Designing a minibinder for an XRE-family transcriptional regulator

The starting design was a helical minibinder of 83 residues, set against a transcriptional regulator with an XRE-family helix-turn-helix domain. Nothing was measured in a laboratory: both the structures and the effect of each change were computed.

Target sequence: MNKAEMSQTAPASEPASNDAGGIGARIRLRRQTLGLTLGYLSEVSGLSTGALSQIERGLVSPTVRTLYTIADVLSMSPAQLIDPQGFAAAARANPYVLRGGEQPEVLNAGGVIKHRASPELIETMKSFAVRIIPGGSSGEECYTHSGEELGYVISGSFTLQIEDAQYLLSAGDGFALPSTTRHRFFNNGDAEAFVLWVNKPE

Starting binder: MESFEEILSMLANGSLEALLDMTLDQLKAFFRKAKSEGEEFLEEVIEQIPKLAEAYFSEDDDDDSDEKKEEFLFFMKLIAKQV

The two are predicted to dock like this:
């Protein structure tokens, strides 16, 4: 090992990887906090000490199966290891209420910005806060998907195309369609449109 | 690693093993490729996982099989968010 290339001895930064300072470091920290040796983790996991060392140092990406095995021995959720902030946020999330500043962005493309507005408690329907900037669109091609959808224009205007018909919708207008009907949408206006959009996938 | 199309075929044939035997990097690459085909397509791929997890975990007579299933689904959603 080249000590000059490492620059630190302990607690050393891990060698570079796509996930440097990530999963491997969290595994090592948890193992050390529990007072466990690599030898013990090797014994109970069935993984070699070499493989565990490479994983902890970020030199090797573990399989999903291997990560689950390691997490079980460490009394952790695998989610805590891959994304501790997302895990912590989910653990403290209100099951009924999703605040406006905490709505995850699920799409930002083509001038369409979409945030999930409904909590995950109910999976049979999902609501989205959709912003369509001037010139924004879902794309040039109509599309379909399973289920049904409806919406309400909160502010601004946009065009919803259903098959060959185009409908200019403005604030206060509502719409609903089977999602299996070919559709697309776009904003050819000069102001942003803001739309509540609800999908029921089945 | 198997090609994207081979992995899709394995999932369509009910094999959750295809996902479990991927490295995390391979799983992220698979989701990234699915996302490049379209956000709607990525959502369809993710929606297949609950069906596979139900079959896989229900073969286990372990008392905590429902908890393992829900944890696995949450884990997969977190990975998919990273791409």
């Amino acid at each position: 090992m080249n000590k000059a290339e490492m620059s630190q001895t302990a607690p050393a930064s891990e060698p570079a990887s796509n996930d440097a300072g990530g999963i491997g470091a969290r595994i090592r920290l948890r193992r050390q906090t529990l007072g466990l040796t690599l030898g013990y983790l090797s014994e109970v996991s069935g993984l070699s000490t070499g493989a565990l060392s490479q994983i902890e140092r970020g030199l090797v990406s573990p399989t999903v199966r291997t990560l689950y095995t390691i997490a079980d021995v460490l009394s952790m959720s695998p989610a805590q290891l891959i994304d501790p902030q997302g895990f912590a946020a989910a653990a403290r999330a209100n099951p009924y209420v999703l605040r406006g500043g905490e709505q995850p962005e699920v799409l930002n493309a083509g001038g369409v910005i979409k945030h999930r507005a409904s909590p995950e408690l109910i999976e049979t329907m999902k609501s989205f806060a959709v912003r369509i900037i001037p010139g924004g669109s879902s794309g040039e091609e109509c599309y379909t998907h399973s289920g049904e959808e409806l919406g309400y224009v909160i502010s601004g205007s946009f065009t919803l195309q259903i098959e060959d018909a185009q409908y200019l919708l403005s604030a206060g207008d509502g719409f609903a369609l089977p999602s299996t009907t070919r559709h697309r949408f776009f904003n050819n206006g000069d102001a942003e449109a803001f739309v509540l959009w609800v999908n029921k996938p089945e | 690693m198997e090609s994207f199309e081979e992995i899709l075929s394995m999932l369509a044939n009910g094999s959750l093993e295809a996902l479990l035997d991927m490295t995390l990097d391979q799983l992220k690459a698979f989701f990234r490729k699915a996302k490049s085909e379209g956000e709607e397509f990525l959502e369809e791929v993710i929606e297949q996982i609950p069906k596979l997890a139900e079959a896989y975990f229900s073969e286990d007579d372990d008392d905590d099989s429902d908890e393992k299933k829900e944890e696995f689904l949450f884990f997969m959603k977190l990975i998919a968010k990273q791409v």

The binder sat on the target through two main regions. In the first, running from helix 2 into helix 3, its backbone hydrogen-bonded to target Ser61, Pro62, Val64 and Arg65, while its Glu17 and Asp21 formed salt bridges with that arginine. In the second, helix 5 laid Phe72, Phe74, Phe75, Leu78 and Ile79 across a largely nonpolar target surface that included Tyr68, Pro78, Ala79, Ile82 and Phe87. Binder Glu71, Lys77 and Gln82 added polar contacts. Each variant was built on the running best, initially this design, and compared with it.

1. Predicted binding strength for the Tyr56Asp, Glu71Met, Phe74Ile, Gln82Phe variant was lower than for the running best. In helix 5, Phe74 had covered target Ala79, Phe87 and Ala90, whereas isoleucine only grazed Ala79. Met71 could not keep the hydrogen bond to target Ser77, Phe82 traded a hydrogen bond for packing on target Asp83, and Asp56 lost a faint contact with target Arg65. Any of these losses could have contributed.

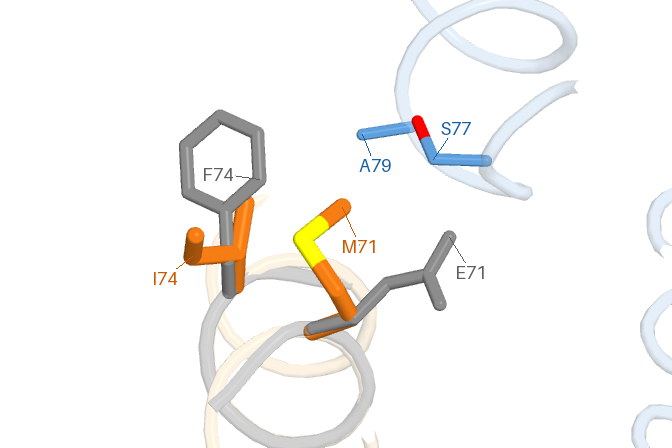
Glu71Met and Phe74Ile near target Ser77 and Ala79, with the old binder laid onto the new pose; old side chains are gray, new ones orange and target residues blue. Throughout, dashed lines are the polar contacts of just the one model drawn; some don't hold up in repeat predictions, and the text doesn't count them.

2. The binder was changed by Leu20Phe, Leu27Val, Phe75Ala and Lys77Arg, and the predicted result was impaired binding. Phe75 had reached target Val64, Leu67, Tyr68, Pro78 and Ile82; alanine touched only Ala79. Shrinking a ring to a methyl group probably left that nonpolar patch underfilled. Arg77 also lost the salt bridge to target Glu120. Phe20 added packing on target Val64, which Val27, like the leucine before it, only brushed.

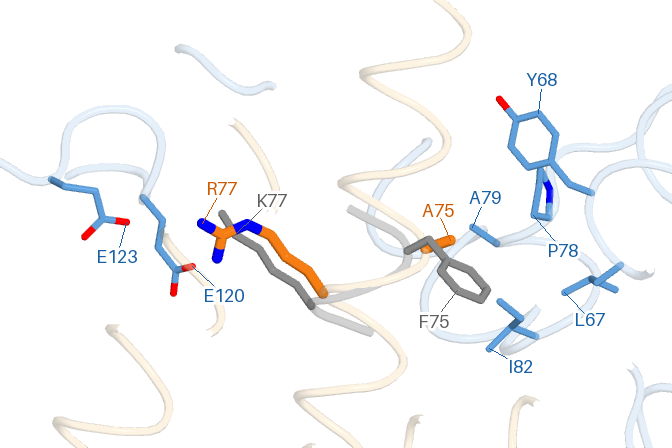
Phe75Ala and Lys77Arg with target residues including Tyr68, Pro78, Ile82 and Glu120.

3. For the Leu20Phe, Leu24Ile, Phe75Leu, Lys77Arg variant, expected binding was on par with the running best's. Unlike alanine, Leu75 still packed against target Tyr68, Pro78 and Ile82. Ile24, in helix 3, gave up target Leu67 but reached Ile23, Val64 and Ile82, and Phe20 extended to target Val64 and Tyr68. These gains may have balanced the losses, which included the polar links to target Ser77 and Glu120.

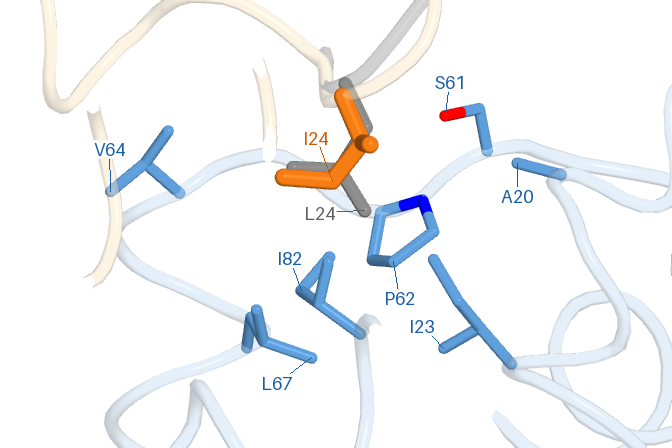
Leu24Ile among target residues including Ile23, Pro62, Val64, Leu67 and Ile82.

4. The Leu27Tyr, Glu39Met, Phe72Ile, Phe75Trp variant was predicted to be impaired in binding. Trp75 hydrogen-bonded to target Tyr68 and reached Ala79, but let go of Leu67 and Pro78. Ile72 retained little of the former packing on Tyr68, and binder Glu71 lost target Ser77 and Pro78. The bulky indole may have seated helix 5 less well. New packing by Tyr27 on target Val64 and Met39 on target Val106 did not compensate.

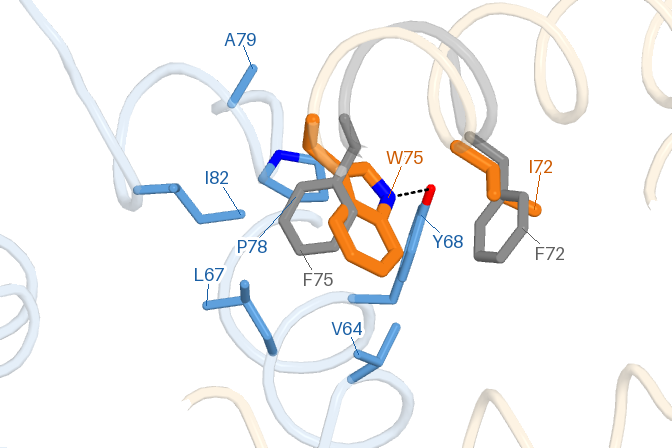
Phe75Trp and Phe72Ile with target Val64, Leu67, Tyr68, Pro78, Ala79 and Ile82.

5. In the model, Leu20Phe and Phe74Leu rendered the binder stickier toward the target. Leu20 had packed only on target Arg65; the larger ring also covered Val64 and Tyr68, although binder Phe72 left Tyr68. Leu74 kept the packing on target Ala79, Phe87 and Ala90, so an aromatic ring appeared unnecessary there. The wider reach of Phe20 was a plausible cause, but neither substitution was tested alone. Both were carried forward in the new running best.

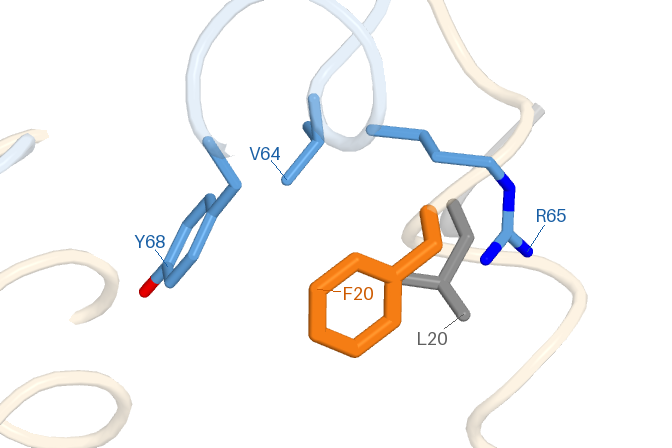
Leu20Phe beside target Val64, Arg65 and Tyr68.

6. With Asp25Ser, Ile46Leu, Phe75Leu and Lys77Arg introduced, predicted affinity held steady. Ser25 preserved the backbone hydrogen bond to target Ser61 and added one through its side chain. Leu75 dropped target Val64 and Ala79 but held Leu67, Tyr68, Pro78 and Ile82. Arg77 lost the salt bridge to target Glu120, while also escaping the like charge of target Arg116. Position 46 had no stable target contact with either side chain.

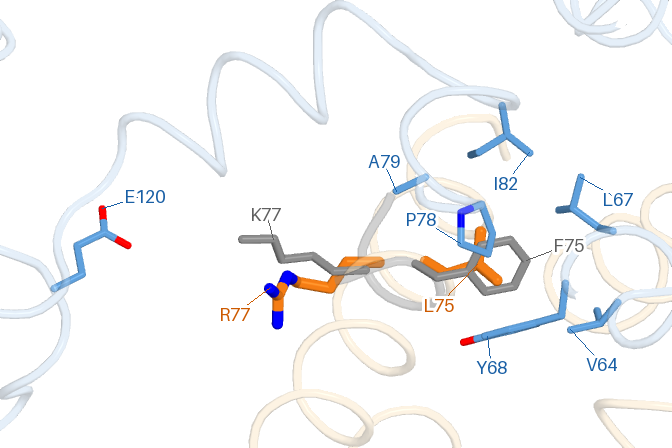
Phe75Leu and Lys77Arg with target residues including Leu67, Tyr68, Ile82 and Glu120.

7. Computed binding strength for the Glu17Arg, Thr23Ser, Lys77Glu, Ile79Gln variant was far lower than for the running best. The charge reversals removed salt bridges to target Arg65 and Glu120 and set like charges in their place. Ser23, lacking threonine's methyl group, kept target Ser61 but lost Pro62 and Thr63. Polar Gln79 scarcely met target Ile82, where isoleucine had packed. Both binding regions lost contacts together, so no single substitution could be blamed.

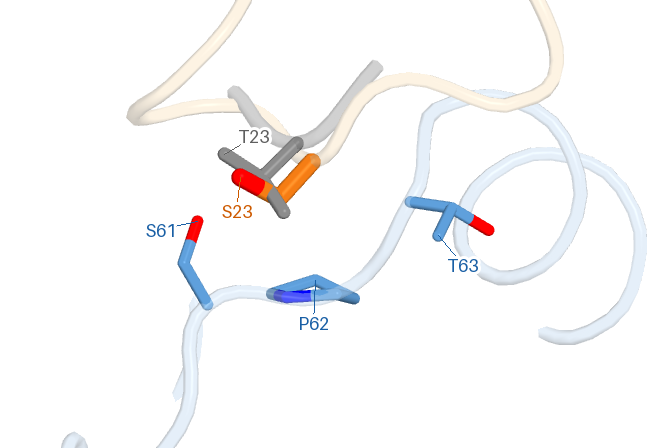
Thr23Ser beside target Ser61, Pro62 and Thr63.

8. The binder received Asp21Glu and Leu24Ile, with no net effect predicted for binding. The longer Glu21 kept the salt bridge to target Arg65 and also packed against it. Ile24 exchanged packing on target Pro62 for Val64 and Ile82, retaining Leu67 and its backbone hydrogen bonds. Both changes preserved the local chemistry, and the extra contacts were not enough to displace the running best.

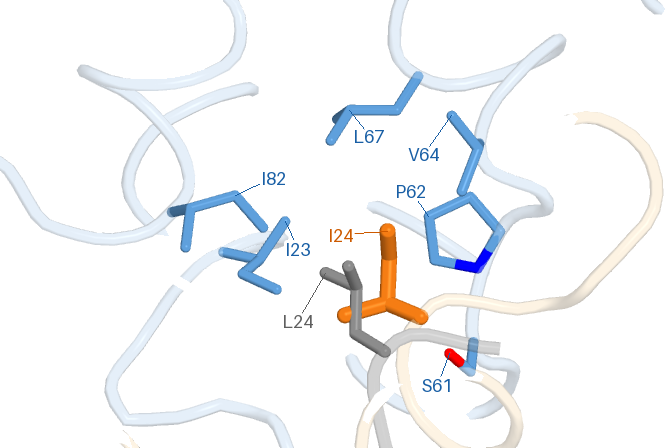
Leu24Ile with target Ile23, Ser61, Pro62, Val64, Leu67 and Ile82.

9. For the Asp21Glu, Leu24Ile, Pro50Ala, Phe75Leu variant, binding was expected to be stronger than the running best's. The pose shifted, and Ile24 packed on target Ile23, Pro62, Val64, Leu67 and Ile82, while Leu75 settled for Tyr68, Pro78 and Ile82. Glu21 again held target Arg65. Binder Phe20 gained a backbone hydrogen bond to target Val64, and Phe72 returned to target Tyr68.

The difference from variant 8 lay in Pro50Ala and Phe75Leu. Ala50 made no lasting target contact, but replacing proline may have regularized helix 4; alternatively, the smaller Leu75 may have made room for Ile24. All four substitutions were carried forward in the new running best.

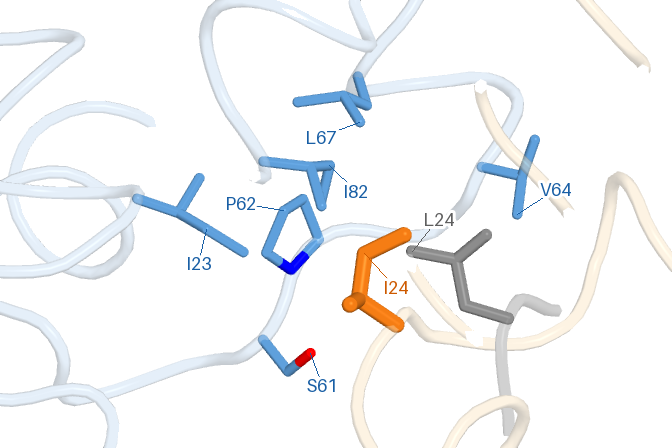
Leu24Ile amid target Ile23, Ser61, Pro62, Val64, Leu67 and Ile82.

10. In predicted binding, the Leu19Ile, Asp25Asn variant was unchanged. Asn25 packed on target Ser61 and kept the backbone hydrogen bond, as aspartate had. Together with the earlier serine, this suggested that position 25 needed no negative charge. Residue 19 remained only in marginal contact with target Val64, and binder Phe20 lost its backbone hydrogen bond to that valine without evident cost.

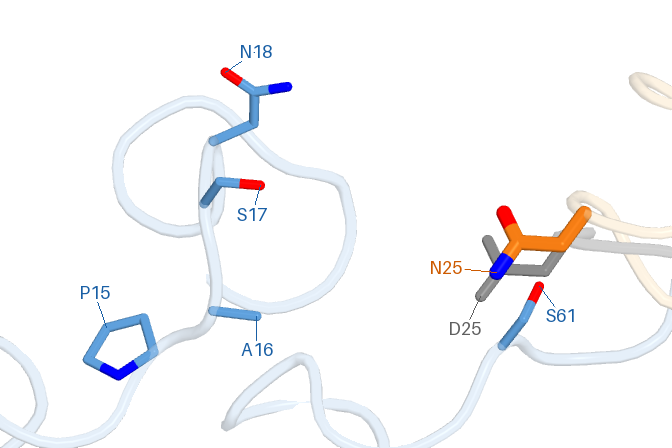
Asp25Asn near target Ser61 and the stretch from Pro15 to Asn18.

11. Ser9Glu, Glu44Gln, Gln48Lys and Lys77Arg left the modelled binder no more or less sticky toward the target. Positions 9, 44 and 48, in helices 1 and 4, had no persistent target contact before or after. The pose moved, Arg77 lost target Glu120, and binder Phe72 left target Tyr68. Neither contact therefore seemed essential.

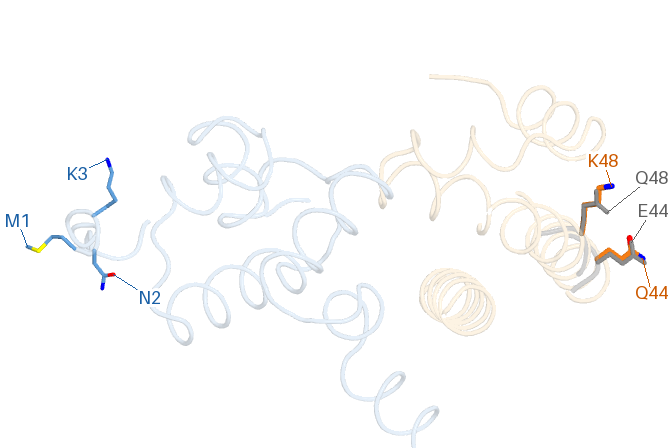
Glu44Gln and Gln48Lys with target Met1, Asn2 and Lys3.

12. With Glu2Lys and Glu44Gln introduced, computed affinity stayed about the same. Neither position, one in the binder's opening loop and the other in helix 4, engaged the target consistently in either form. Charge changes outside the interface apparently mattered little here.

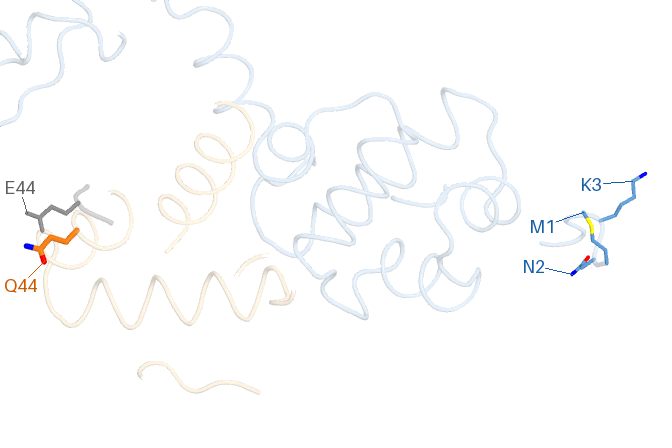
Glu44Gln with target Met1, Asn2 and Lys3.

13. Predicted binding strength for the Glu21Ser, Glu47Asp variant was level with the running best. Short, neutral Ser21 gave up the salt bridge and packing on target Arg65. In a shifted pose, Asp47 formed a salt bridge with target Lys126, which glutamate had only skimmed. One ion pair may have offset the other, or neither may have contributed much.

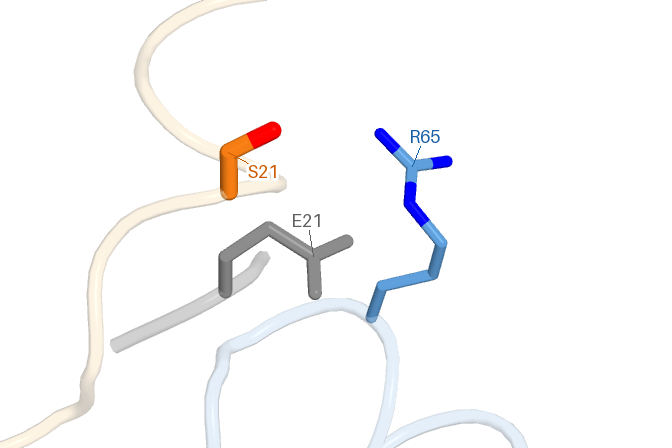
Glu21Ser beside target Arg65.

14. The binder was altered by Phe4Tyr and Glu44Leu, and no net effect on binding was predicted. The pose changed, but neither residue, in helices 1 and 4 respectively, held the target before or after. A hydrophobic side chain at position 44 presumably had nothing to bury itself against.

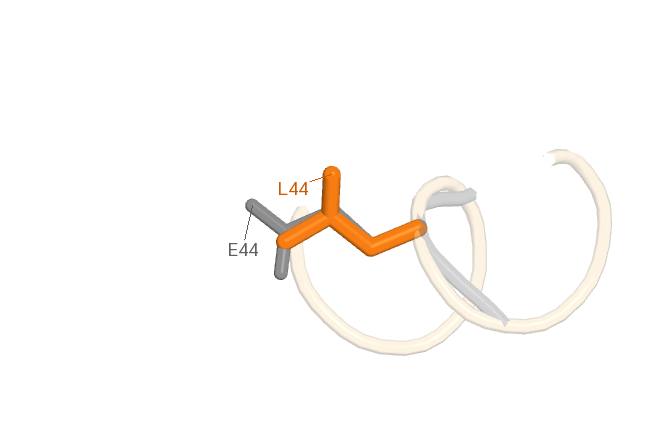
Glu44Leu with the old binder laid onto the new pose and no target residue close enough to draw.

15. For the Met1Lys, Leu19Glu, Glu43Tyr, Leu74Glu variant, expected binding was weaker than the running best's. Glu74 kept target Ala79 but lost Phe87 and Ala90, and as the pose shifted, binder Leu78 lost target Gly86 and Phe87. A carboxylate is costly to bury against nonpolar groups, making position 74 the likeliest cause. Residue 19 still only grazed target Val64, and positions 1 and 43 stayed out of regular contact.

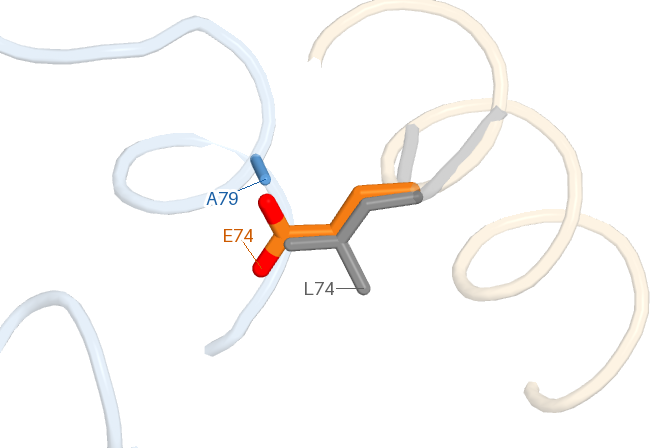
Leu74Glu near target Ala79, with the old binder laid onto the new pose.

16. The Leu8Met, Gln26Arg variant was unchanged in modelled binding. Position 8 remained outside the interface. Arg26, in helix 3, formed a salt bridge with target Glu14 where glutamine had made no stable contact. Such a peripheral ion pair competes with water, which may explain the lack of benefit.

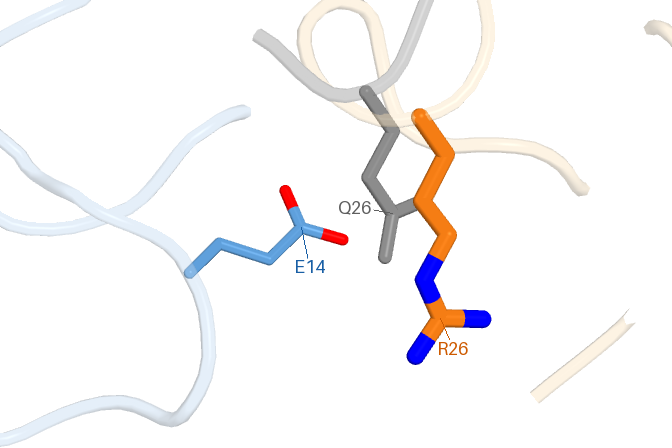
Gln26Arg beside target Glu14.

17. Glu5Lys, Phe20Ser, Glu71Leu and Lys77Arg were predicted to render the binder less sticky toward the target. Ser20 kept a backbone hydrogen bond to target Arg65 but lost all the ring's packing on Val64, Arg65 and Tyr68, probably the main cost. Leu71 also lost target Pro78 as the pose moved. Arg77 retained target Glu120 this time, though close to the like-charged Arg116, and position 5 stayed clear of the target.

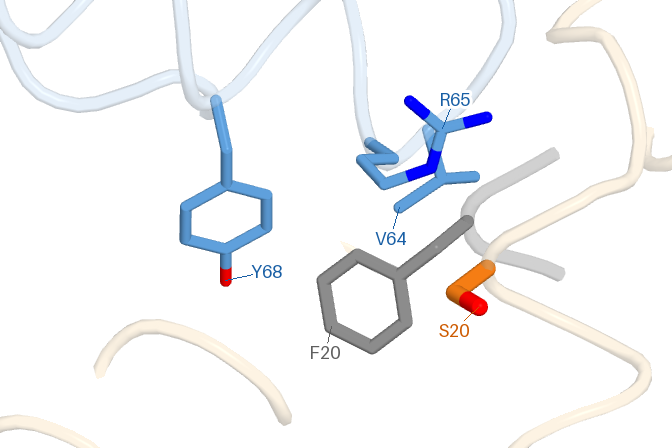
Phe20Ser beside target Val64, Arg65 and Tyr68.

The overall best was variant 9, which carried Leu20Phe, Asp21Glu, Leu24Ile, Pro50Ala, Phe74Leu and Phe75Leu. Its interface was modelled confidently, and its predicted binding was far better than the starting design's.

Final binder: MESFEEILSMLANGSLEALFEMTIDQLKAFFRKAKSEGEEFLEEVIEQIAKLAEAYFSEDDDDDSDEKKEEFLLLMKLIAKQV

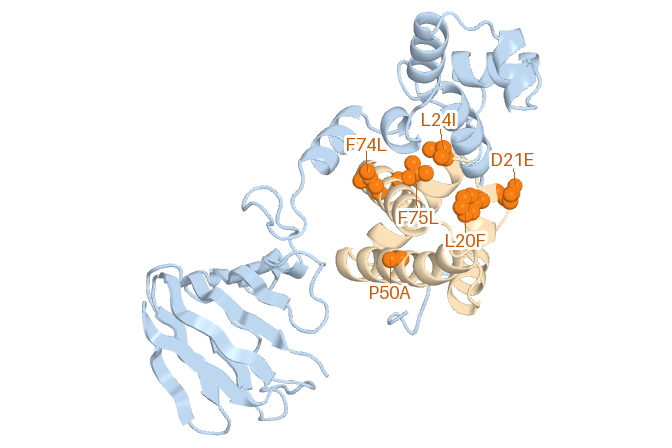
The whole final complex, with the target pale blue, the binder pale orange and side chains that differ from the start as orange spheres.

For this target, the predictions favored backbone hydrogen bonds from binder residues 20 to 25 to the target stretch from Ser61 to Arg65, supported by nonpolar packing. The best combination had phenylalanine at 20 over target Val64 and Tyr68, threonine at 23, isoleucine at 24, and acidic residues at 17 and 21 facing target Arg65, although the acid at 21 appeared replaceable. In helix 5, they favored leucine at 74 toward target Ala79, Phe87 and Ala90, and leucine at 75 toward target Tyr68, Pro78 and Ile82, with Glu71, Leu78 and Ile79 retained. Alanine at 50 accompanied this set without a separate test.

The changes to avoid, each seen only alongside others, were serine at 20, alanine or tryptophan at 75, isoleucine or glutamate at 74, nonpolar replacements at 71, glutamine at 79, and charge reversals at 17 and 77. Peripheral salt bridges and surface changes offered no predicted gain; the models instead favored side chains sized to fit the target's nonpolar patches.